How can a small protein cover exposed aromatic rings while accommodating the polar and charged groups around them? This site on a BON domain-containing protein from Kribbella poses that problem: two adjacent phenylalanines sit on a helix beside small and polar residues, with arginines in nearby loops.

Target sequence: MTTRRLMMSDEQLQGAVNTAIFFDRTVDSVAIVAEVDGGVVTLRGTVGSDREKEQTEHDVLRVDGVTAVHNELVVTALDAATRDDADLRGAVLQALALEDGVPESVDANVVDGWVTLRGTATHDQCDRAEAVVTRLEAVKGVTNDVQVVA

Starting minibinder, 93 residues: SRLSAFEVNPLLQPLDYIEGLQKIVEELKENEEDEEEIEELEEEIREIFENLYEVFEEEGSEEGMELIERYVDEGEPVNEIVERLREVVRELQ

Predicted starting complex, target first:
């Protein structure tokens, strides 16, 4: 049996990982962001239990071409209100991930539709991160607490 | 509903992924190499369609289910099924 080779681009691997998470009905894929770089997948976002955090990692490790997973999912109890915030946090993290030049060290917290950006970045990266978030329709406001470094 | 996305219908993503896999399958078939890889990719496509069938069933989309049944039962081309499913998916929003 031939093992599926590393001929897949990061874009193809990204699709495989997203699809695997999307079809796992035990997790809320909207609240989860997977970022692929050279076969290494970083998981960010929010899940409702340690079990879901482990399940998401397992889903990703099953994908051919994945060599390692960095699981940065935050576990929090999810009710109706916190689920909306978790979904919005997922959308924010996804938007940040798609924006070239925003470092992974930039993180977001969401409470009642209000986004707080944290982390470290250059001045331009910090401005870019805020601009990305303010364009999202569901965001009610942004507090930019990113620490600007040279 | 799993179809409550902030921007776009999330079902378009697995359809785009199937299309990408099918392109790889077609390229490998032109070279007549990697027969085992072709089989693995086609099996992955089948599994994704089976998962999509369950989503269409849950959402009550008879058209989506029927299109997948045509792939499974009648062997209609993957790309034609994906094109038609995109229309179905956009109407579910």
């Amino acid at each position: 049996m031939t093992t599926r080779r590393l001929m897949m681009s990061d874009e193809q691997l990204q699709g495989a990982v997203n699809t695997a998470i999307f079809f796992d009905r035990t997790v809320d894929s909207v609240a989860i962001v997977a970022e692929v770089d050279g076969g290494v997948v970083t998981l960010r976002g929010t899940v409702g239990s340690d079990r879901e955090k482990e399940q998401t990692e397992h889903d990703v490790l099953r994908v051919d071409g994945v060599t390692a997973v960095h699981n940065e999912l935050v576990v929090t109890a999810l009710d109706a209100a916190t689920r909306d915030d978790a979904d919005l946090r997922g959308a924010v993290l996804q938007a940040l991930a798609l924006e070239d030049g925003v470092p992974e060290s930039v993180d977001a917290n969401v409470v009642d539709g209000w986004v707080t950006l944290r982390g470290t970045a250059t001045h331009d990266q910090c401005d870019r991160a805020e601009a990305v978030v303010t364009r999202l329709e569901a965001v009610k406001g942004v507090t930019n607490d990113v620490q600007v470094v040279a | 509903s799993r179809l409550s996305a902030f921007e776009v219908n999330p079902l378009l993503q697995p359809l785009d992924y199937i299309e990408g896999l099918q392109k790889i399958v077609e390229e490998l078939k032109e070279n007549e190499e990697d027969e085992e890889e072709i089989e693995e990719l086609e099996e992955e496509i089948r599994e994704i369609f089976e998962n999509l069938y369950e989503v269409f069933e849950e959402e009550g989309s008879e058209e989506g289910m029927e299109l997948i049944e045509r792939y499974v039962d009648e062997g209609e081309p993957v790309n034609e099924i994906v094109e038609r499913l995109r229309e179905v998916v956009r109407e579910l929003q």

Every structure and outcome here comes from computation, and none from measurement. Each mutant is made from, and compared with, the best design so far, called the parent.

## Mutant 1: R2V, F6W, E36H

The binder's loop residue Arg2 touches target Phe22 and hydrogen-bonds to its backbone, close to the like-charged target Arg25. Phe6, in binder helix 1, meets target Val30, while Glu36, in helix 2, grazes the target's N-terminus. What happens when all three change?

Prediction: The mutant scores level with the parent, which stays. Val2 has no lasting contact, Trp6 still meets Val30, and His36 remains peripheral. In the shifted pose, relief of charge repulsion may offset the lost contacts.

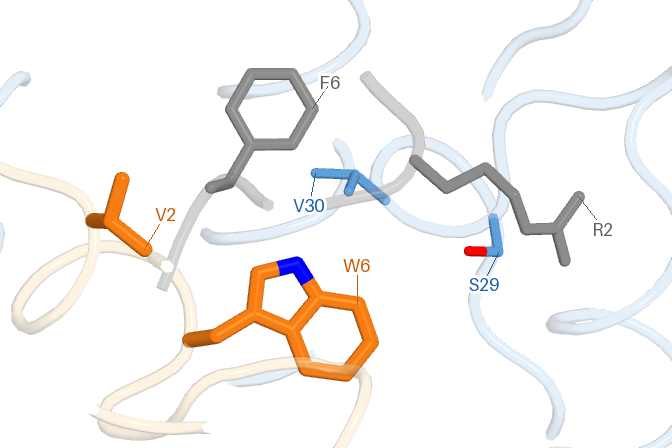
F6W and R2V near target Ser29 and Val30, with the old binder overlaid on the new pose (old side chains gray, new ones orange, target residues blue). Dashes in these pictures mark polar contacts in a single prediction; the text goes by what most predictions agree on, which may be fewer bonds.

## Mutant 2: R2N

Does the binder depend on Arg2's contacts with target Phe22?

Prediction: R2N makes little difference and is not kept. Asn2 leaves Phe22 and the binder shifts, bringing its Ile24 against target Gln12 and its Leu41 against target Arg5. These contacts may compensate.

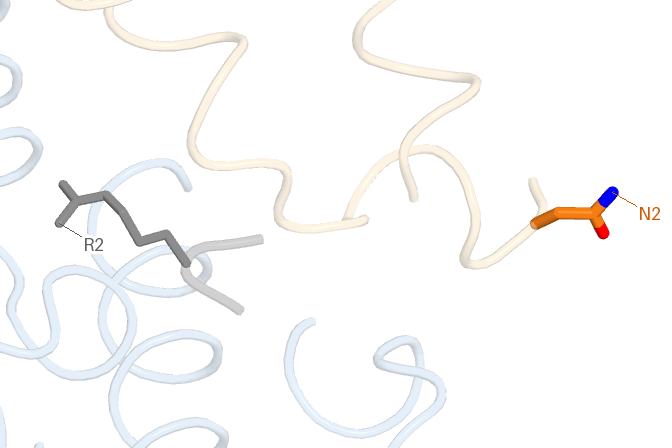
R2N, with the old binder overlaid on the new pose and no target residue near enough to draw.

## Mutant 3: E37Y

Glu37, in binder helix 2, forms a salt bridge with target Arg5. How does an aromatic ring compare?

Prediction: The two score about alike, so the parent stays. Tyr37 lies against target Arg4 and Arg5, and in the adjusted pose binder Glu33 pairs with Arg4. One set of interactions seems to replace another.

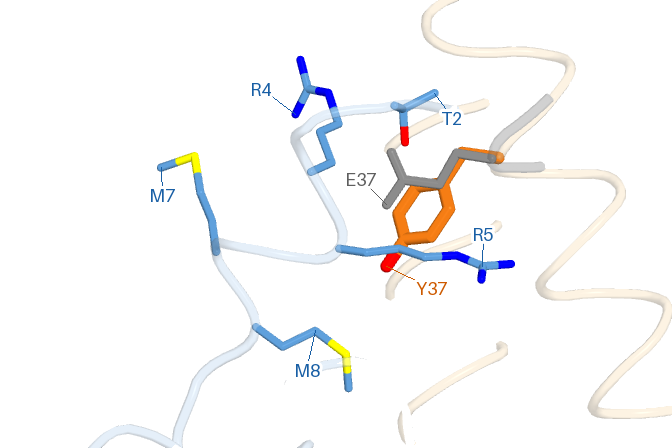
E37Y with target Arg4, Arg5 and their neighbors.

## Mutant 4: E58G

Further along helix 2, binder Glu58 pairs with target Arg25. What follows from removing its side chain?

Prediction: E58G is computed to be roughly neutral and is not adopted. Gly58 makes no persistent contact, while binder Ile24 reaches target Gln12. The salt bridge may add little, as is common when water competes for the charges.

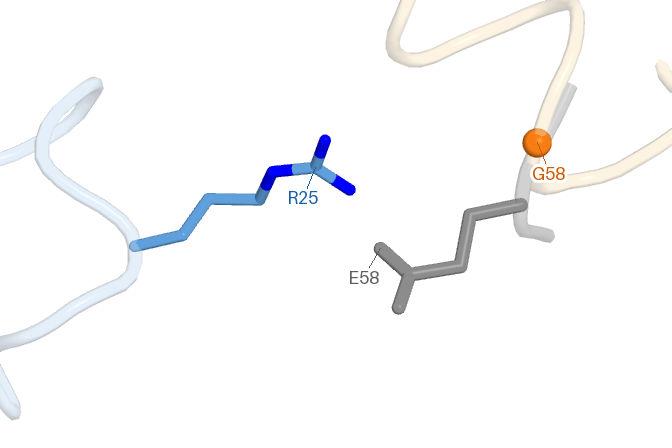
E58G beside target Arg25.

## Mutant 5: Y17Q, L21F, D34N

In binder helix 1, Tyr17 covers target Gly15, Ala16 and Thr19, while Leu21 has no regular partner. The binder's loop residue Asp34 pairs with target Arg5. How do these three mutations fare together?

Prediction: The mutant scores below the parent and is dropped. It cannot be placed reliably on the target, so there are no new contacts to read, and this mutant alone cannot assign blame.

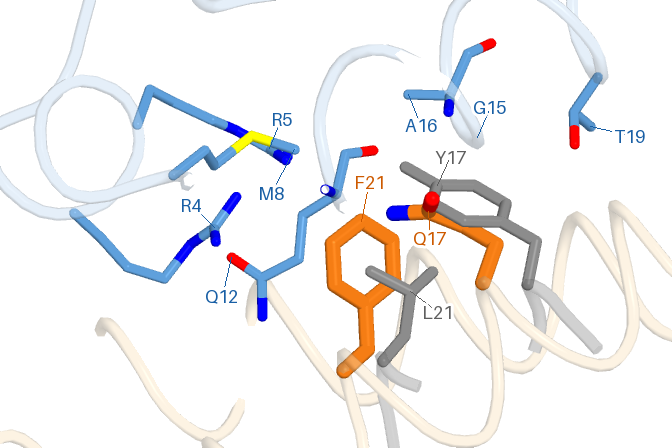
Y17Q and L21F with target residues including Gln12, Gly15, Ala16 and Thr19.

## Mutant 6: Y17Q

What if only the binder's Tyr17, over target Gly15, Ala16 and Thr19, is replaced?

Prediction: Y17Q alone is predicted to destabilize the complex, again leaving no dependable pose. Tyr17 stays. Glycine and alanine leave a shallow patch on a helix, which a broad ring probably covers better than a flexible, polar glutamine.

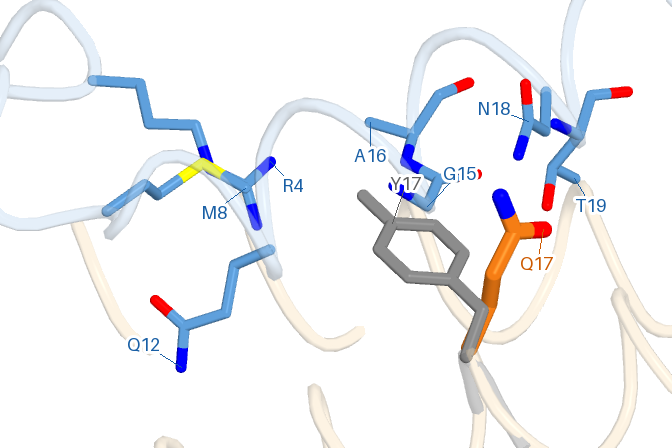
Y17Q overlaid on the parent's pose, near target Gly15, Ala16 and Thr19.

## Mutant 7: N51R

Asn51, in binder helix 2, rests against target Phe23. What does a longer, positively charged side chain do here?

Prediction: N51R scores above the parent and is carried forward. Arg51 still touches Phe23, and the binder resettles with its Pro10 on target Val30 and its Ile24 on target Gln12. Arginine's long chain and flat cationic tip may suit the aromatic ring, though the shift could also contribute.

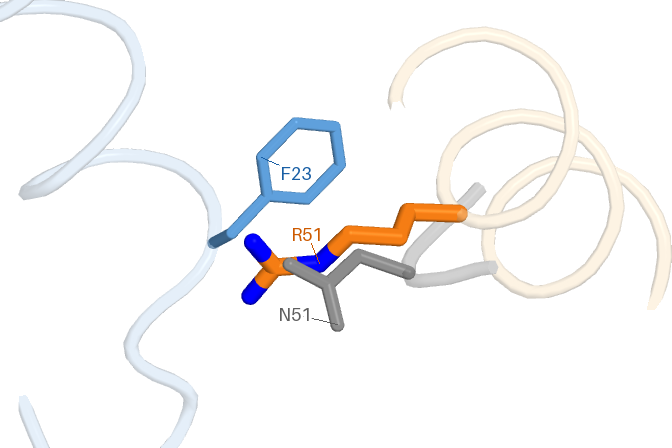
N51R beside target Phe23.

## Mutant 8: P14V

Pro14, within binder helix 1, touches target Phe22 and Phe23. How does valine compare?

Prediction: P14V is predicted to stabilize the complex greatly, and this mutant becomes the parent. Val14 keeps both phenylalanines and adds target Thr19, while a shift brings binder Pro10 against target Ser29. Valine's branch probably fills this space better, and restoring a backbone NH may steady the helix.

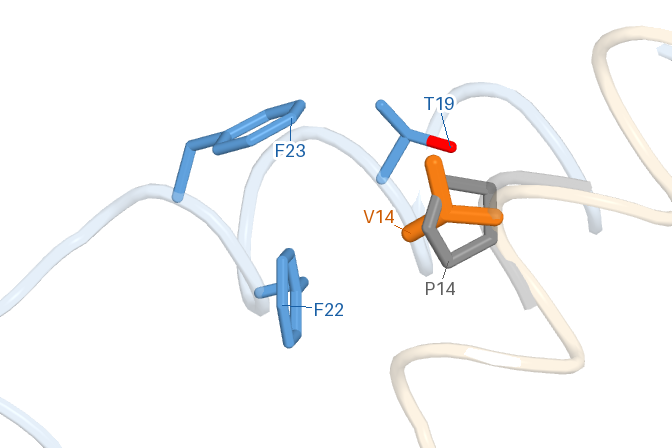
P14V with target Thr19, Phe22 and Phe23.

## Mutant 9: V14L, L21F, D34L

Binder Val14 sits among target Thr19, Phe22 and Phe23. The binder's Leu21 now brushes target Arg4, and its Asp34 has no settled contact. What do larger hydrophobic residues do at these positions?

Prediction: The combination is computed to be strongly unfavorable and is discarded. No reliable pose emerges. Leucine may overfill valine's space, but the other two mutations could equally be responsible.

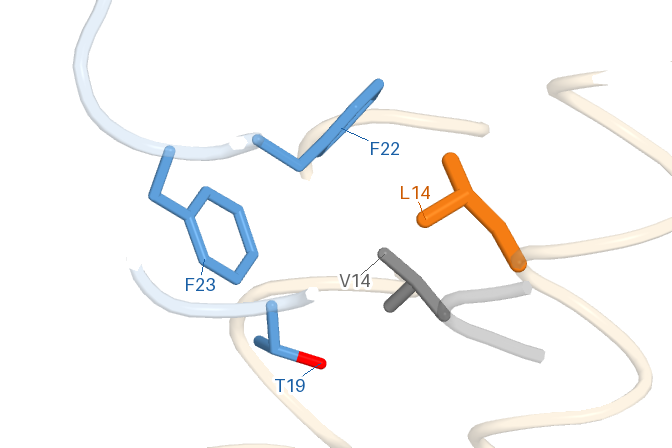
V14L with target Thr19, Phe22 and Phe23.

## Mutant 10: R2L, Y17F, R51Y

In this parent, Arg2 skims target Asp28 and Asp87, Tyr17 covers its shallow patch, and Arg51 meets target Phe23. What comes of making all three less polar?

Prediction: This mutant scores far below the parent, which stays. Leu2 is marginal, Phe17 covers the same patch, and Tyr51 touches Phe23 and hydrogen-bonds to target Phe22's backbone. However, the binder moves: its Pro10 loses target Ser29 and Val30, and its Val14 loses target Thr19. Those losses may outweigh the new bond, though no mutation is isolated.

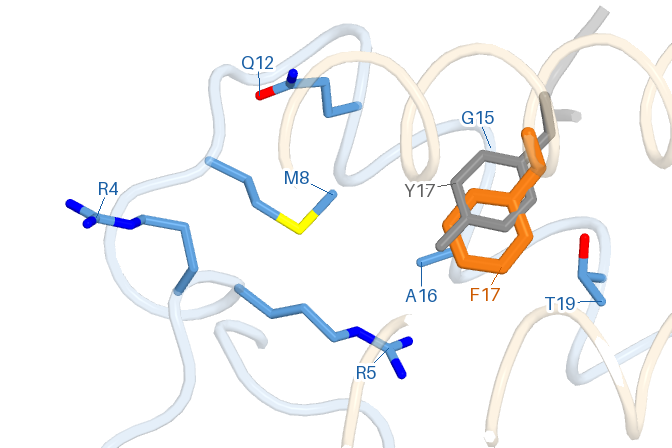
Y17F with target Gly15, Ala16, Thr19 and surrounding residues.

## Mutant 11: P10H

Pro10, in binder helix 1, contacts target Phe22, Ser29 and Val30. What is the effect of histidine?

Prediction: P10H is computed to be unfavorable and is left behind. His10 retains only Phe22, and binder Val8 loses target Gln94. New contacts from binder Phe6 and Arg51 apparently fail to compensate. The flat imidazole ring may fit awkwardly here.

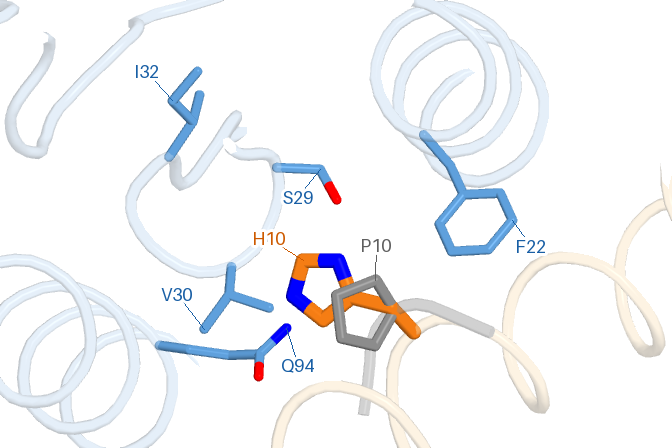
P10H with target Phe22, Ser29, Val30, Ile32 and Gln94.

## Mutant 12: P10K, Q13L, E37L

Binder Pro10 still meets target Phe22, Ser29 and Val30. The binder's Gln13 now only grazes target Asn18 and Gln94, as its Glu37 does target Arg4 and Arg5. How do a lysine and two leucines fare?

Prediction: Together they score above the parent, and all three are kept. In a shifted pose, Lys10 lies along Phe22 and Val30 and hydrogen-bonds to Gln94 and the backbone of target Ile32. Leu13 meets Asn18, and Leu37 meets Arg5 and target Leu6. Binder Phe6 and Glu7 also gain contact with Val30. Firmer packing plausibly helps, but the credit belongs to the set.

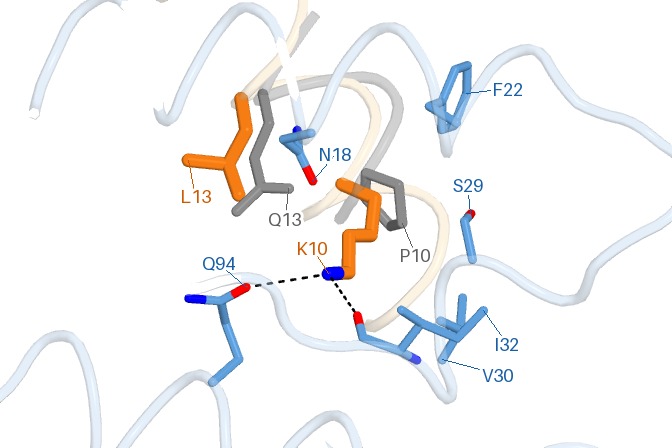
P10K and Q13L with target residues including Asn18, Phe22, Val30, Ile32 and Gln94.

## Mutant 13: K10M

Binder Lys10 touches target Phe22 and Val30 and hydrogen-bonds to target Ile32 and Gln94. What happens with an uncharged chain of similar length?

Prediction: The outcome is essentially unchanged, and Lys10 stays. Met10 rests on target Asn18 and Phe22. Binder Phe6 trades target Asp87, Leu88 and Ala91 for Val33, Gly90 and a backbone hydrogen bond to Gln94. Lysine's hydrogen bonds thus appear replaceable, and a flexible chain may matter more than charge.

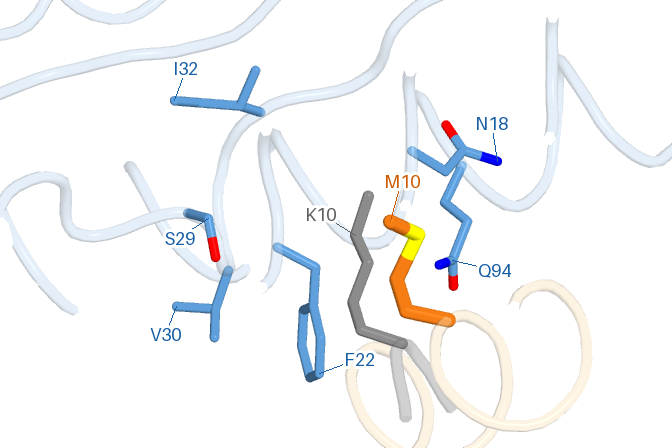
K10M with target residues including Asn18, Phe22 and Gln94.

## Mutant 14: Y17T, G20Q, L52M

Binder Tyr17 spans target Gly15, Ala16 and Thr19, and Gly20, a turn along, brushes target Gln12. Leu52, in binder helix 2, touches target Phe23. What does replacing all three do?

Prediction: The set is predicted to destabilize the complex severely and is rejected. Thr17 reaches only Gly15, Gln20 grazes target Glu11, and Met52 keeps Phe23. Binder Leu37 loses target Arg5. Given Y17Q, the missing ring is a likely cause, although it is not isolated here.

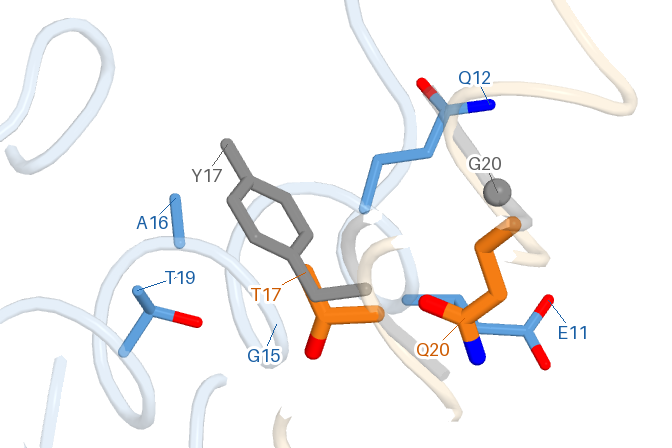
Y17T and G20Q with target Glu11, Gln12, Gly15, Ala16 and Thr19.

## Mutant 15: L52Q

Binder Leu52 leans on target Phe23. How does a polar side chain of similar size compare?

Prediction: L52Q scores below the parent and is not kept. Gln52 still touches Phe23, while binder Leu37 loses target Arg5. An amide probably pays to shed water beside the ring, so keeping a contact need not preserve its value.

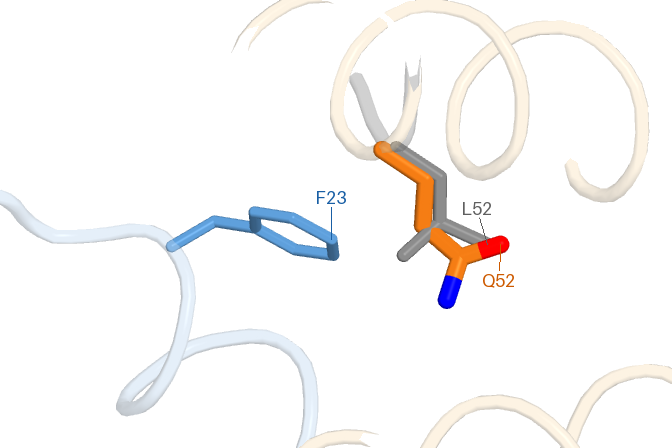
L52Q beside target Phe23.

## What the predictions favor

The best design is mutant 12, which carries P10K, Q13L, P14V, E37L and N51R. It scores far above the start, with a confidently predicted interface.

Final sequence: SRLSAFEVNKLLLVLDYIEGLQKIVEELKENEEDEELIEELEEEIREIFERLYEVFEEEGSEEGMELIERYVDEGEPVNEIVERLREVVRELQ

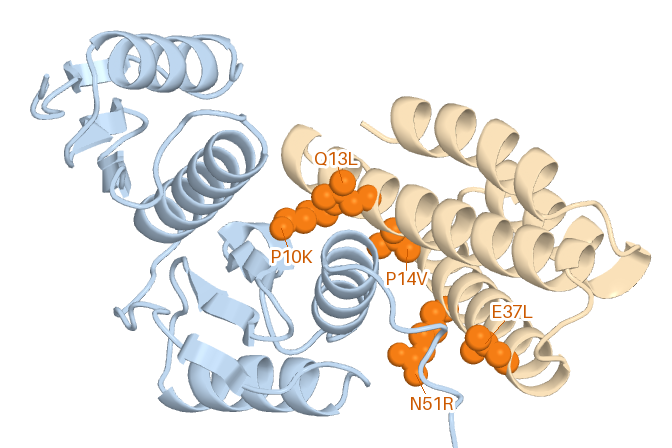
The final complex, with the target pale blue, the binder pale orange and side chains changed from the start as orange spheres.

The predictions favor a largely nonpolar binder face around target Thr19, Phe22 and Phe23. On the binder, single mutations support compact valine at 14, tyrosine at 17 over the shallow patch, and arginine at 51 and leucine at 52 beside target Phe23. Binder Leu11 and Ile48 complete this face but are untested.

Around that center, lysine or methionine suits binder position 10, while leucines at 13 and 37 have support only in combination. Individual salt bridges to target Arg5 and Arg25 appear dispensable.

The predictions argue against losing the binder's ring at 17, placing histidine at 10, or putting glutamine at 52. Enlarging Val14 also deserves caution, although that evidence comes only from a combined mutant.